Biochemist: The target is a DUF5666 domain-containing protein from Pseudomonadota. How does the starting design sit on it?

Target: MRLQSLAKGVIASGVLSFCAGAFAHHGDAGRFEESITSLTGTVVALQLVNPHSTIILDIPDENGNPVRWQAELTGVNNLSRSGWTRDTLKAGDRILVSGRLIKSGAPYINLSENARVVRMDTCEEIYRTRSEPVGPISCE

Starting binder: QEELSREESRRRRRRRRRELREYNNRYLERQIRLYEAYDRAQDELDRTGSSRARRRIRRLQRQFDDRKDRFFDFADRLDAEAA

This is the structural model for those sequences.
Amino acid sequence: MRLQSLAKGVIASGVLSFCAGAFAHHGDAGRFEESITSLTGTVVALQLVNPHSTIILDIPDENGNPVRWQAELTGVNNLSRSGWTRDTLKAGDRILVSGRLIKSGAPYINLSENARVVRMDTCEEIYRTRSEPVGPISCE
Amino acid sequence: QEELSREESRRRRRRRRRELREYNNRYLERQIRLYEAYDRAQDELDRTGSSRARRRIRRLQRQFDDRKDRFFDFADRLDAEAA
Repeated sequence: MRLQSLAKGVIASGVLSFCAGAFAHHGDAGRFEESITSLTGTVVALQLVNPHSTIILDIPDENGNPVRWQAELTGVNNLSRSGWTRDTLKAGDRILVSGRLIKSGAPYINLSENARVVRMDTCEEIYRTRSEPVGPISCE
Repeated sequence: QEELSREESRRRRRRRRRELREYNNRYLERQIRLYEAYDRAQDELDRTGSSRARRRIRRLQRQFDDRKDRFFDFADRLDAEAA
């Protein structure tokens, strides 16, 4: 029976997918922390590029030394619909980013889900994901 | 004995952090230069609509994607080795 042959193949794939599926519930690839972290830094560059745009920013470490970070956003079409252009962020701008850190400890923060970006000088929210929760707005 | 194991673990974590930061710095230096090329190609596309500019943009986009994948692969490998 042809359906039984397809079912055998699907069952085998389903078993492997089931194990992987359990990890998928904790985020894409399980790479990111579940908690939301807020960081304030100085923009170095805004890179609007598909499939993922990036804010490059400097955030001081515990000794005050700048550490260069990448904050990964969504694609250009999504940001453009929210009014973003290449001039939305310029070098020197002070921003608050909130999102999930990468578990490895690399200077990377994910802003594609559960995320917010706020301009510190105006306290204006310029980016917010639909996924909740998101970090608080804190400009003081 | 346990003290030596904890010391070795702390040293390994510090080393991982340094390697990740150093890799990330080199990665971002290259990303900045690559984006300058992308930005110029995007400006040309906006002015002209040319197929050549469009193709160059797609090629550059693939490079961004490939480089990000390599960054994650590197970070994941270091995380696994330090565990």

Structural biologist: The binder lays two helices across the target's strands and loops. The first runs from target Ala106 past Gln70 and Ile56 to Arg86, and the second returns by Val49, Glu72 and Ile102. Every structure and outcome here comes from prediction, with no affinity measured. Each step modifies the parent, meaning the best design so far.

Biochemist: What happens with L20F, D46Y and F71M?

Structural biologist: Computed binding goes down. Binder Phe20 shifts from target Ser104 toward Pro107, and Tyr46, like the aspartate, makes no lasting contact. Met71 only grazes target Gln70, whereas the phenylalanine rested against both Gln70 and Tyr108. Binder Asn24 also loses its hydrogen bond to Gln70, so a looser fit there may be the cost.

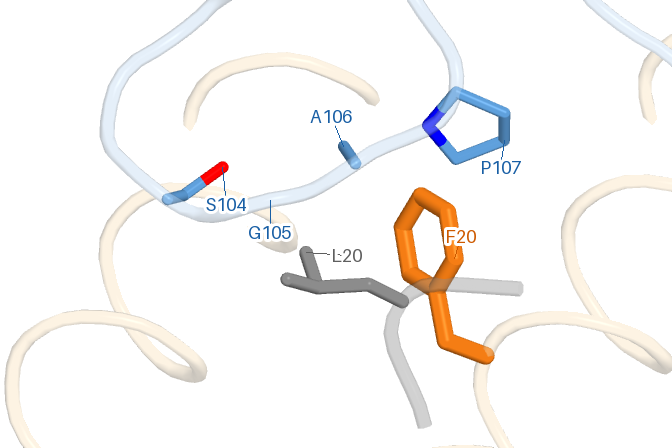
L20F beside target Ser104, Ala106 and Pro107, with the old side chain gray, the new one orange and target residues blue. Only one of the repeated predictions is pictured each time, with dashes for its possible hydrogen bonds; the description keeps to bonds found in a majority of the models.

Biochemist: And L20I, L28Q and D39Y?

Structural biologist: That design is predicted to bind more weakly. Binder Ile20 keeps only target Ala106. Gln28 still lies against target Ile56 and Arg68, but puts a polar amide where leucine offered a hydrophobic surface. Tyr39 trades the salt bridge with target Arg86 for hydrogen bonds to the backbone of Leu46 and Leu48. Any of these could contribute.

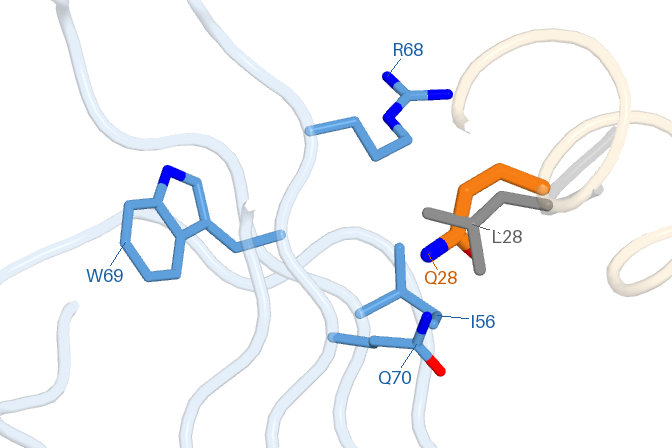
L28Q with target Ile56, Arg68, Trp69 and Gln70.

Biochemist: What about N25Q, L28E and F72Y?

Structural biologist: It comes out far behind in the prediction. Binder Gln25 loses a faint touch on target Arg68, but Glu28 adds a hydrogen bond to target Gln70, and Tyr72 bonds to target Glu72 and Tyr108. Burying polar groups may cost more in shed water than those bonds repay. Binder Arg21 also loses its salt bridge to target Asp61.

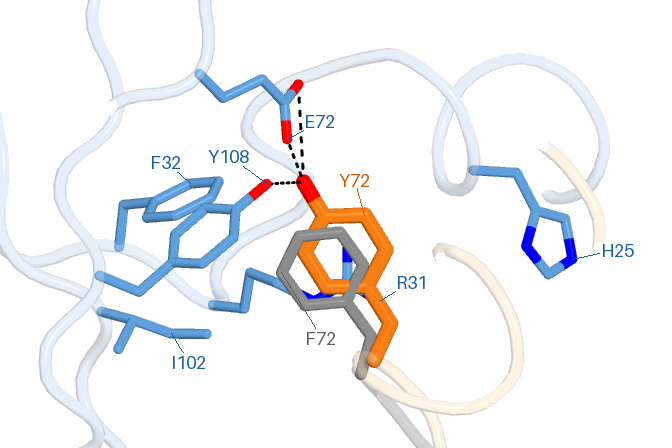
F72Y among target Arg31, Phe32, Glu72, Ile102 and Tyr108.

Biochemist: How do K68R and A75Q fare?

Structural biologist: Predicted binding is improved, and this becomes the parent. Binder Lys68 paired with target Glu72. Arginine keeps that bridge, reaches Asp28 too and lies against His52, plausibly helped by its broad, flat charged group. Binder Ala75 hardly reached target Ser104, while glutamine hydrogen-bonds to it and meets Ile102. Either swap could account for the gain.

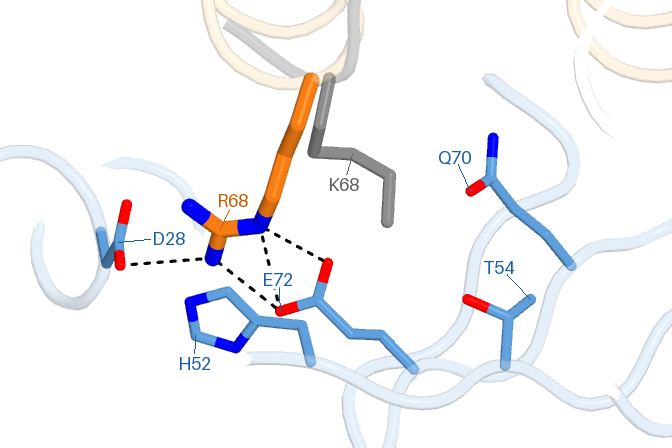
K68R with target Asp28, His52 and Glu72.

Biochemist: What do I32A, Q61E and F64M do?

Structural biologist: Computed binding goes up, so all three carry forward into the new parent. Binder Ala32 gives up the isoleucine's contact with target Ile56. Glu61 settles against target Asn50, which the glutamine only brushed, and Met64 takes over the phenylalanine's place on Val49. Flexible methionine may fit more easily, but the contacts offer no clear explanation.

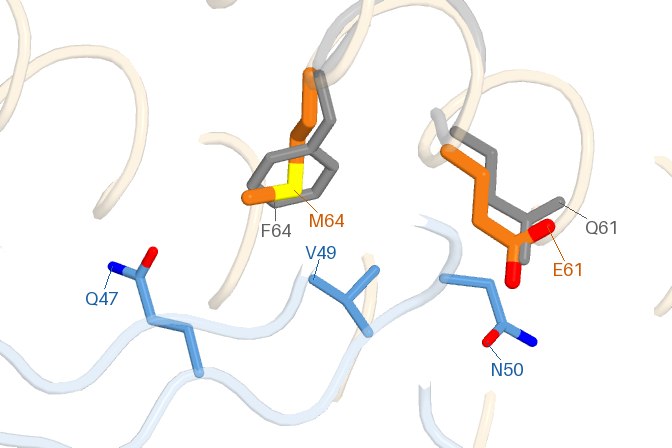
F64M and Q61E near target Gln47, Val49 and Asn50.

Biochemist: Suppose the swaps are N24Q, N25L and Y27H?

Structural biologist: Together they are predicted to be harmful. Binder Asn24 hydrogen-bonded to target Gln70 and the backbone of Arg68, while the longer glutamine bonds to the Pro107 backbone instead. Leu25 gains contact with target Arg68, but His27 scarcely reaches Gln70, where tyrosine rested. A weaker hold on Gln70 is one possible cause.

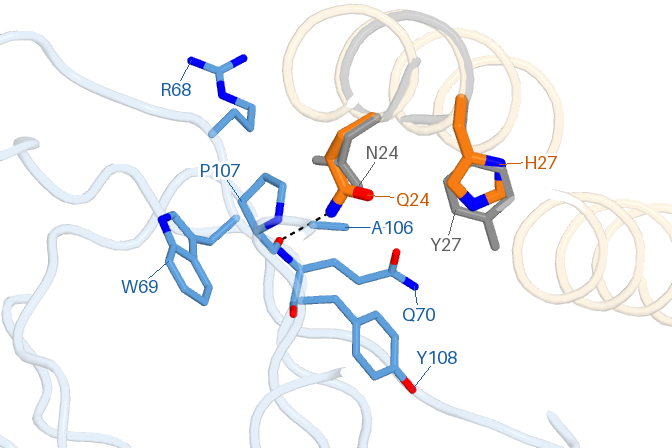
N24Q and Y27H near target Arg68, Gln70 and Pro107.

Biochemist: And N24Q with R17L?

Structural biologist: Predicted binding is unchanged, so the parent stays. This time binder Gln24 bonds to target Gln70 as well as the Pro107 backbone, so glutamine can be accommodated. Leu17 exchanges the arginine's salt bridge with target Glu62 for contact with Gly105. Binder Arg21 loses its bridge to Asp61 too, which suggests neither charge pair is essential.

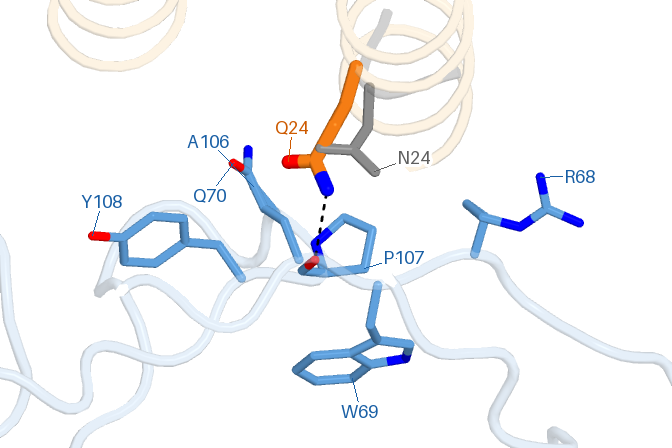
N24Q with target Arg68, Gln70 and Pro107.

Biochemist: Where do D39V, D65Q and F74Y leave things?

Structural biologist: Level with the parent in the prediction. Binder Val39 still touches target Arg86, though it cannot form the aspartate's salt bridge. Gln65 rests on target Pro51 as the aspartate did, a contact that needs no charge. Neither residue at binder position 74 engages the target.

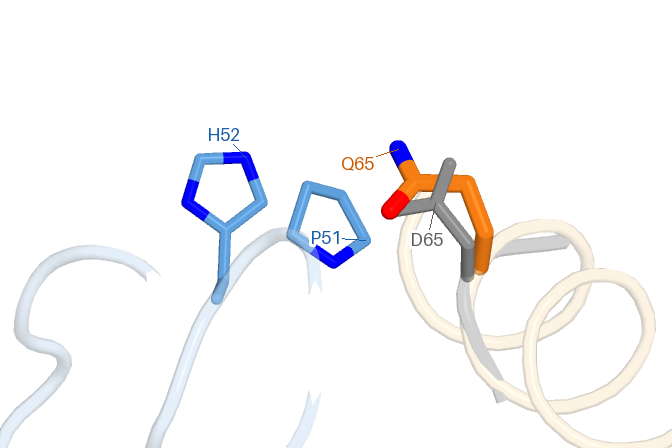
D65Q beside target Pro51 and His52.

Biochemist: What if D39V comes with E2A?

Structural biologist: The pair is predicted to be harmless but brings no gain. Binder position 2 has no stable target contact either way, so this nearly isolates Val39. The lost bridge seems dispensable, perhaps because binder Asp43 also pairs with target Arg86.

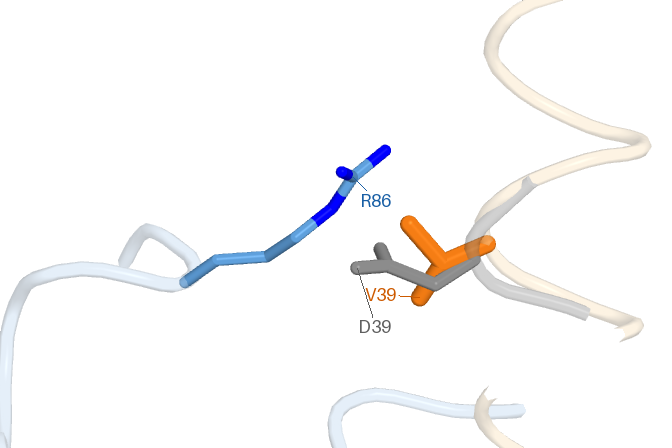
D39V next to target Arg86.

Biochemist: How about R21V, R68D and F72A?

Structural biologist: Computed binding goes down sharply. Binder Val21 leaves target Asp61 and Val67 for Pro107. Asp68 puts a negative charge beside target Glu72, turning an attraction into a likely repulsion. Ala72 is too small to cover target Arg31, Phe32, Ile102 and Tyr108 as phenylalanine did. With so much disturbed, the loss cannot be assigned to one swap.

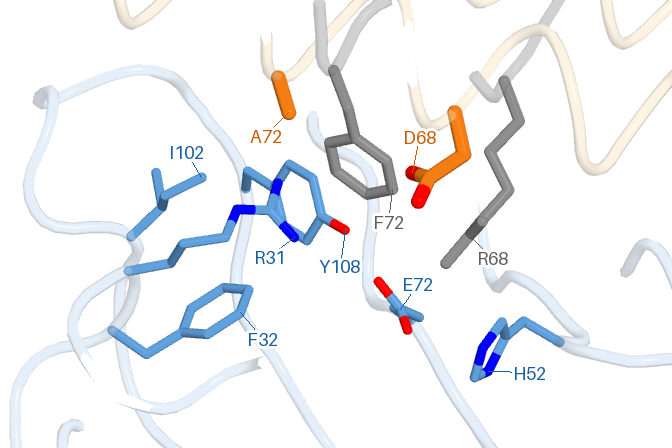
F72A and R68D with target Arg31, Phe32, His52, Glu72, Ile102 and Tyr108.

Biochemist: What comes of N24Q, Q63E and Q75I?

Structural biologist: Computed binding holds steady. Binder Gln24 again bonds to target Gln70 and the Pro107 backbone, and position 63 stays clear of the target. Ile75 drops the glutamine's hydrogen bond to target Ser104 and only skims Ile102. That hints that Arg68 mattered more than Gln75 in their shared gain.

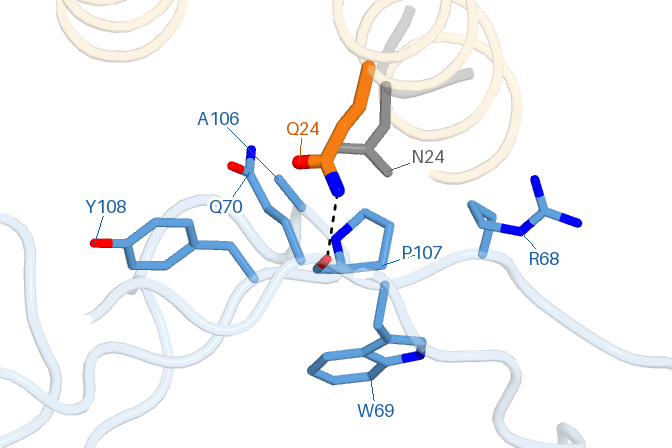
N24Q alongside target Gln70, Pro107 and Tyr108.

Biochemist: And N24Q paired with F71L?

Structural biologist: The prediction is a tie with the parent. Binder Gln24 repeats those hydrogen bonds. Phe71 sits only lightly on the target in this parent, and leucine nestles against target Tyr108, so a smaller hydrophobic side chain appears adequate.

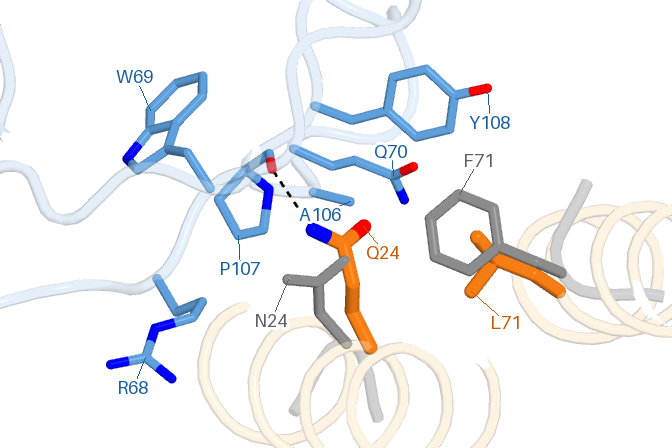
N24Q and F71L near target Gln70, Pro107 and Tyr108.

Biochemist: What is the effect of Y38S and F72N?

Structural biologist: Predicted binding is essentially unchanged. Binder Ser38 loses the tyrosine's contact with target Val49, and Asn72 keeps Arg31 but lets go of Phe32, Ile102 and Tyr108. New contacts may compensate, since binder Asp39 and Gln42 add to the hold on target Arg86 and Glu61 bonds to the Asn50 backbone. Even so, the ring at 72 seems not to be indispensable.

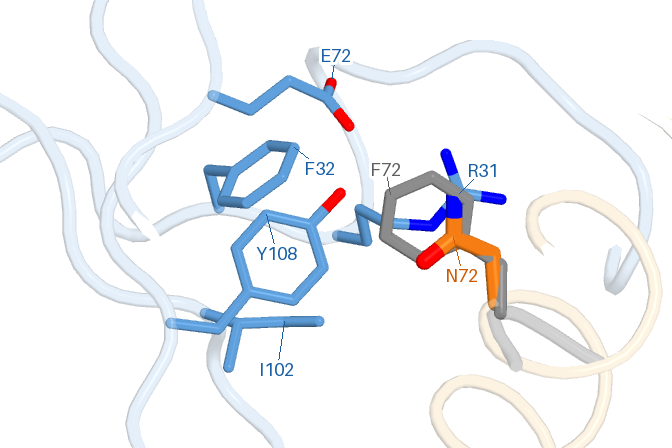
F72N with target Arg31, Phe32, Ile102 and Tyr108.

Biochemist: How does the binder take R21V, N24D and D43I?

Structural biologist: It comes out behind in the prediction. Binder Val21 and Ile43 lose the salt bridges to target Asp61 and Arg86, respectively. Asp24 still touches target Pro107, but no longer bonds to Gln70 or the Arg68 backbone, probably because it lacks asparagine's hydrogen-bond donor. Binder Leu20 slips off its loop as well, so the first helix looks less well seated.

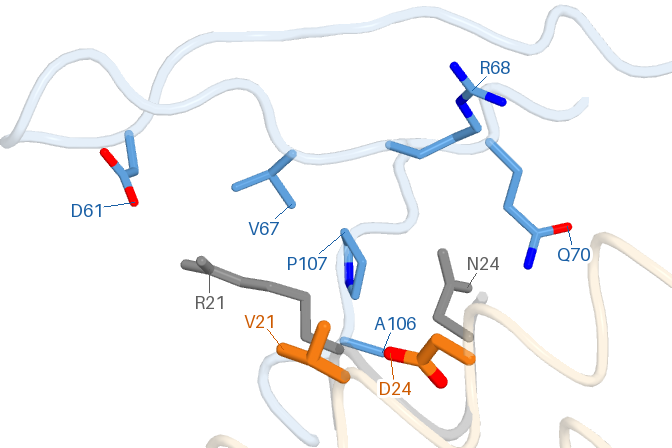
N24D and R21V near target Asp61, Val67, Arg68, Gln70 and Pro107.

Biochemist: What about M64L, F71H and F72R?

Structural biologist: That combination is predicted to bind much more weakly. Binder Leu64 has less contact with target Val49 than methionine had, and His71 only brushes Gln70. Arg72 finds a salt bridge with target Asp28, but abandons the hydrophobic patch and brings positive charge close to Arg31. Neutral asparagine was tolerated there, so repulsion is a reasonable suspect.

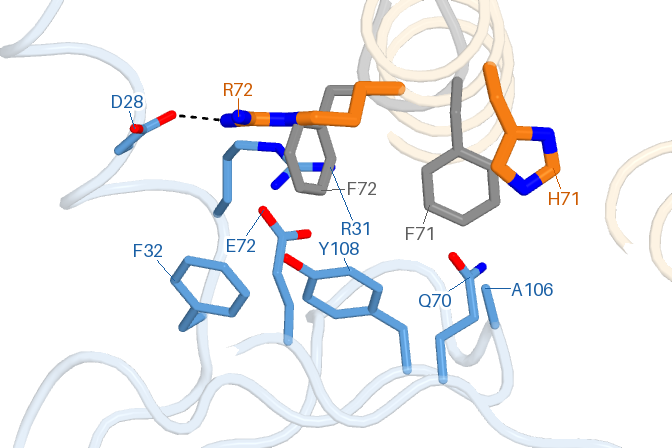
F72R and F71H near target Asp28, Arg31, Phe32, Gln70 and Tyr108.

Biochemist: And Q75I with D76A?

Structural biologist: These are predicted to be harmless, and the parent stands. Binder Ile75 again forgoes the hydrogen bond to target Ser104, and Ala76 removes the salt bridge with Arg31. Such polar contacts may add little if water can replace them.

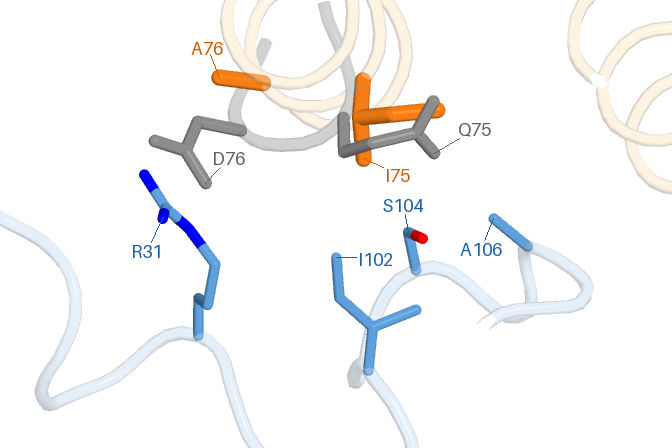
Q75I and D76A with target Arg31, Ile102, Ser104 and Ala106.

Biochemist: What follows from R68S and F71N?

Structural biologist: Predicted binding is reduced. Binder Ser68 is short and uncharged, and loses both target His52 and the bridge to Glu72. Asn71 makes only glancing contact, much like the parent's phenylalanine. The missing arginine is therefore the likelier cause, though it is not isolated.

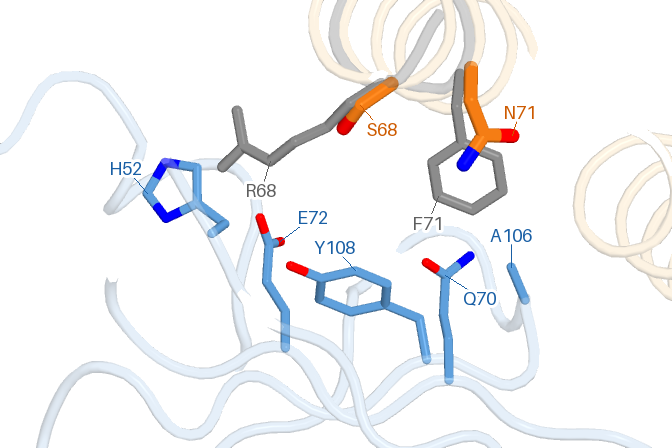
R68S and F71N near target His52, Gln70, Glu72 and Tyr108.

Biochemist: How do L20F, D65N and D76S turn out?

Structural biologist: Computed binding goes down. Binder Phe20 adds target Ser104 to its contacts, Asn65 stays on Pro51 and bonds to the Asn50 backbone, and Ser76 loses the bridge to Arg31. Alanine at 76 lost that bridge harmlessly, so the direct contacts explain little. The bulky ring at 20 may shift the first helix, where Tyr27 and Tyr35 lose contacts.

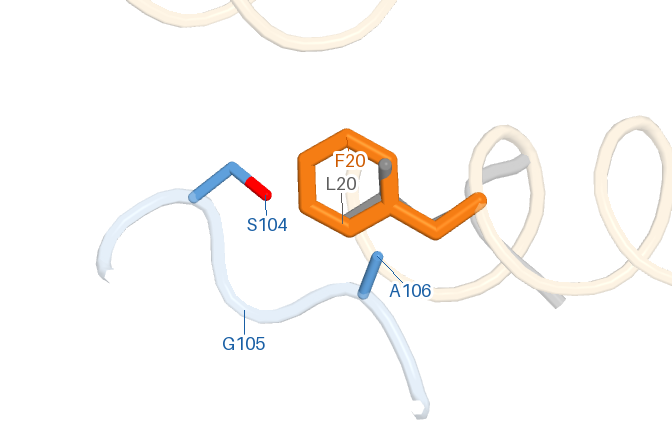
L20F against target Ser104, Gly105 and Ala106.

Biochemist: Which design is best overall?

Structural biologist: The one carrying K68R, A75Q, I32A, Q61E and F64M. It is predicted to bind more tightly than the start, with a confidently modelled interface.

Final binder: QEELSREESRRRRRRRRRELREYNNRYLERQARLYEAYDRAQDELDRTGSSRARRRIRRLERQMDDRRDRFFDFQDRLDAEAA

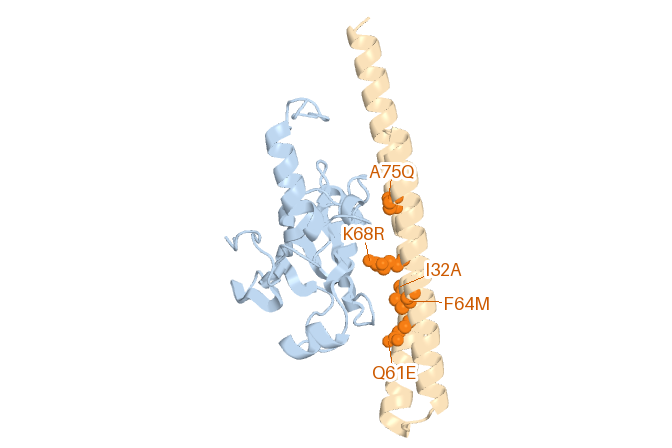
The whole final complex, with the target pale blue, the binder pale orange and side chains that differ from the start as orange spheres.

Biochemist: So what does this target want from a binder?

Structural biologist: On the second helix, the predictions favor arginine at binder position 68, against target Glu72 and His52. Phe72 covers the patch around target Phe32, Ile102 and Tyr108, although one asparagine design holds level. Met64 on target Val49 and Glu61 on Asn50 are favored as a set with Ala32.

On the first helix, they favor an amide at 24 bonding to target Gln70, with leucines at 20 and 28 against Ala106 and Ile56. Binder Tyr35 lies along target Gln47 to Val49, but its importance is untested. Binder positions 17, 39, 75 and 76 can give up their polar contacts at little predicted cost.

The predictions argue against an acidic or short residue at binder position 68, positive charge at 72 near target Arg31, polar residues at 28, aspartate at 24, valine at 21 and phenylalanine at 20. Each appears only alongside other swaps, so these warnings remain inferences.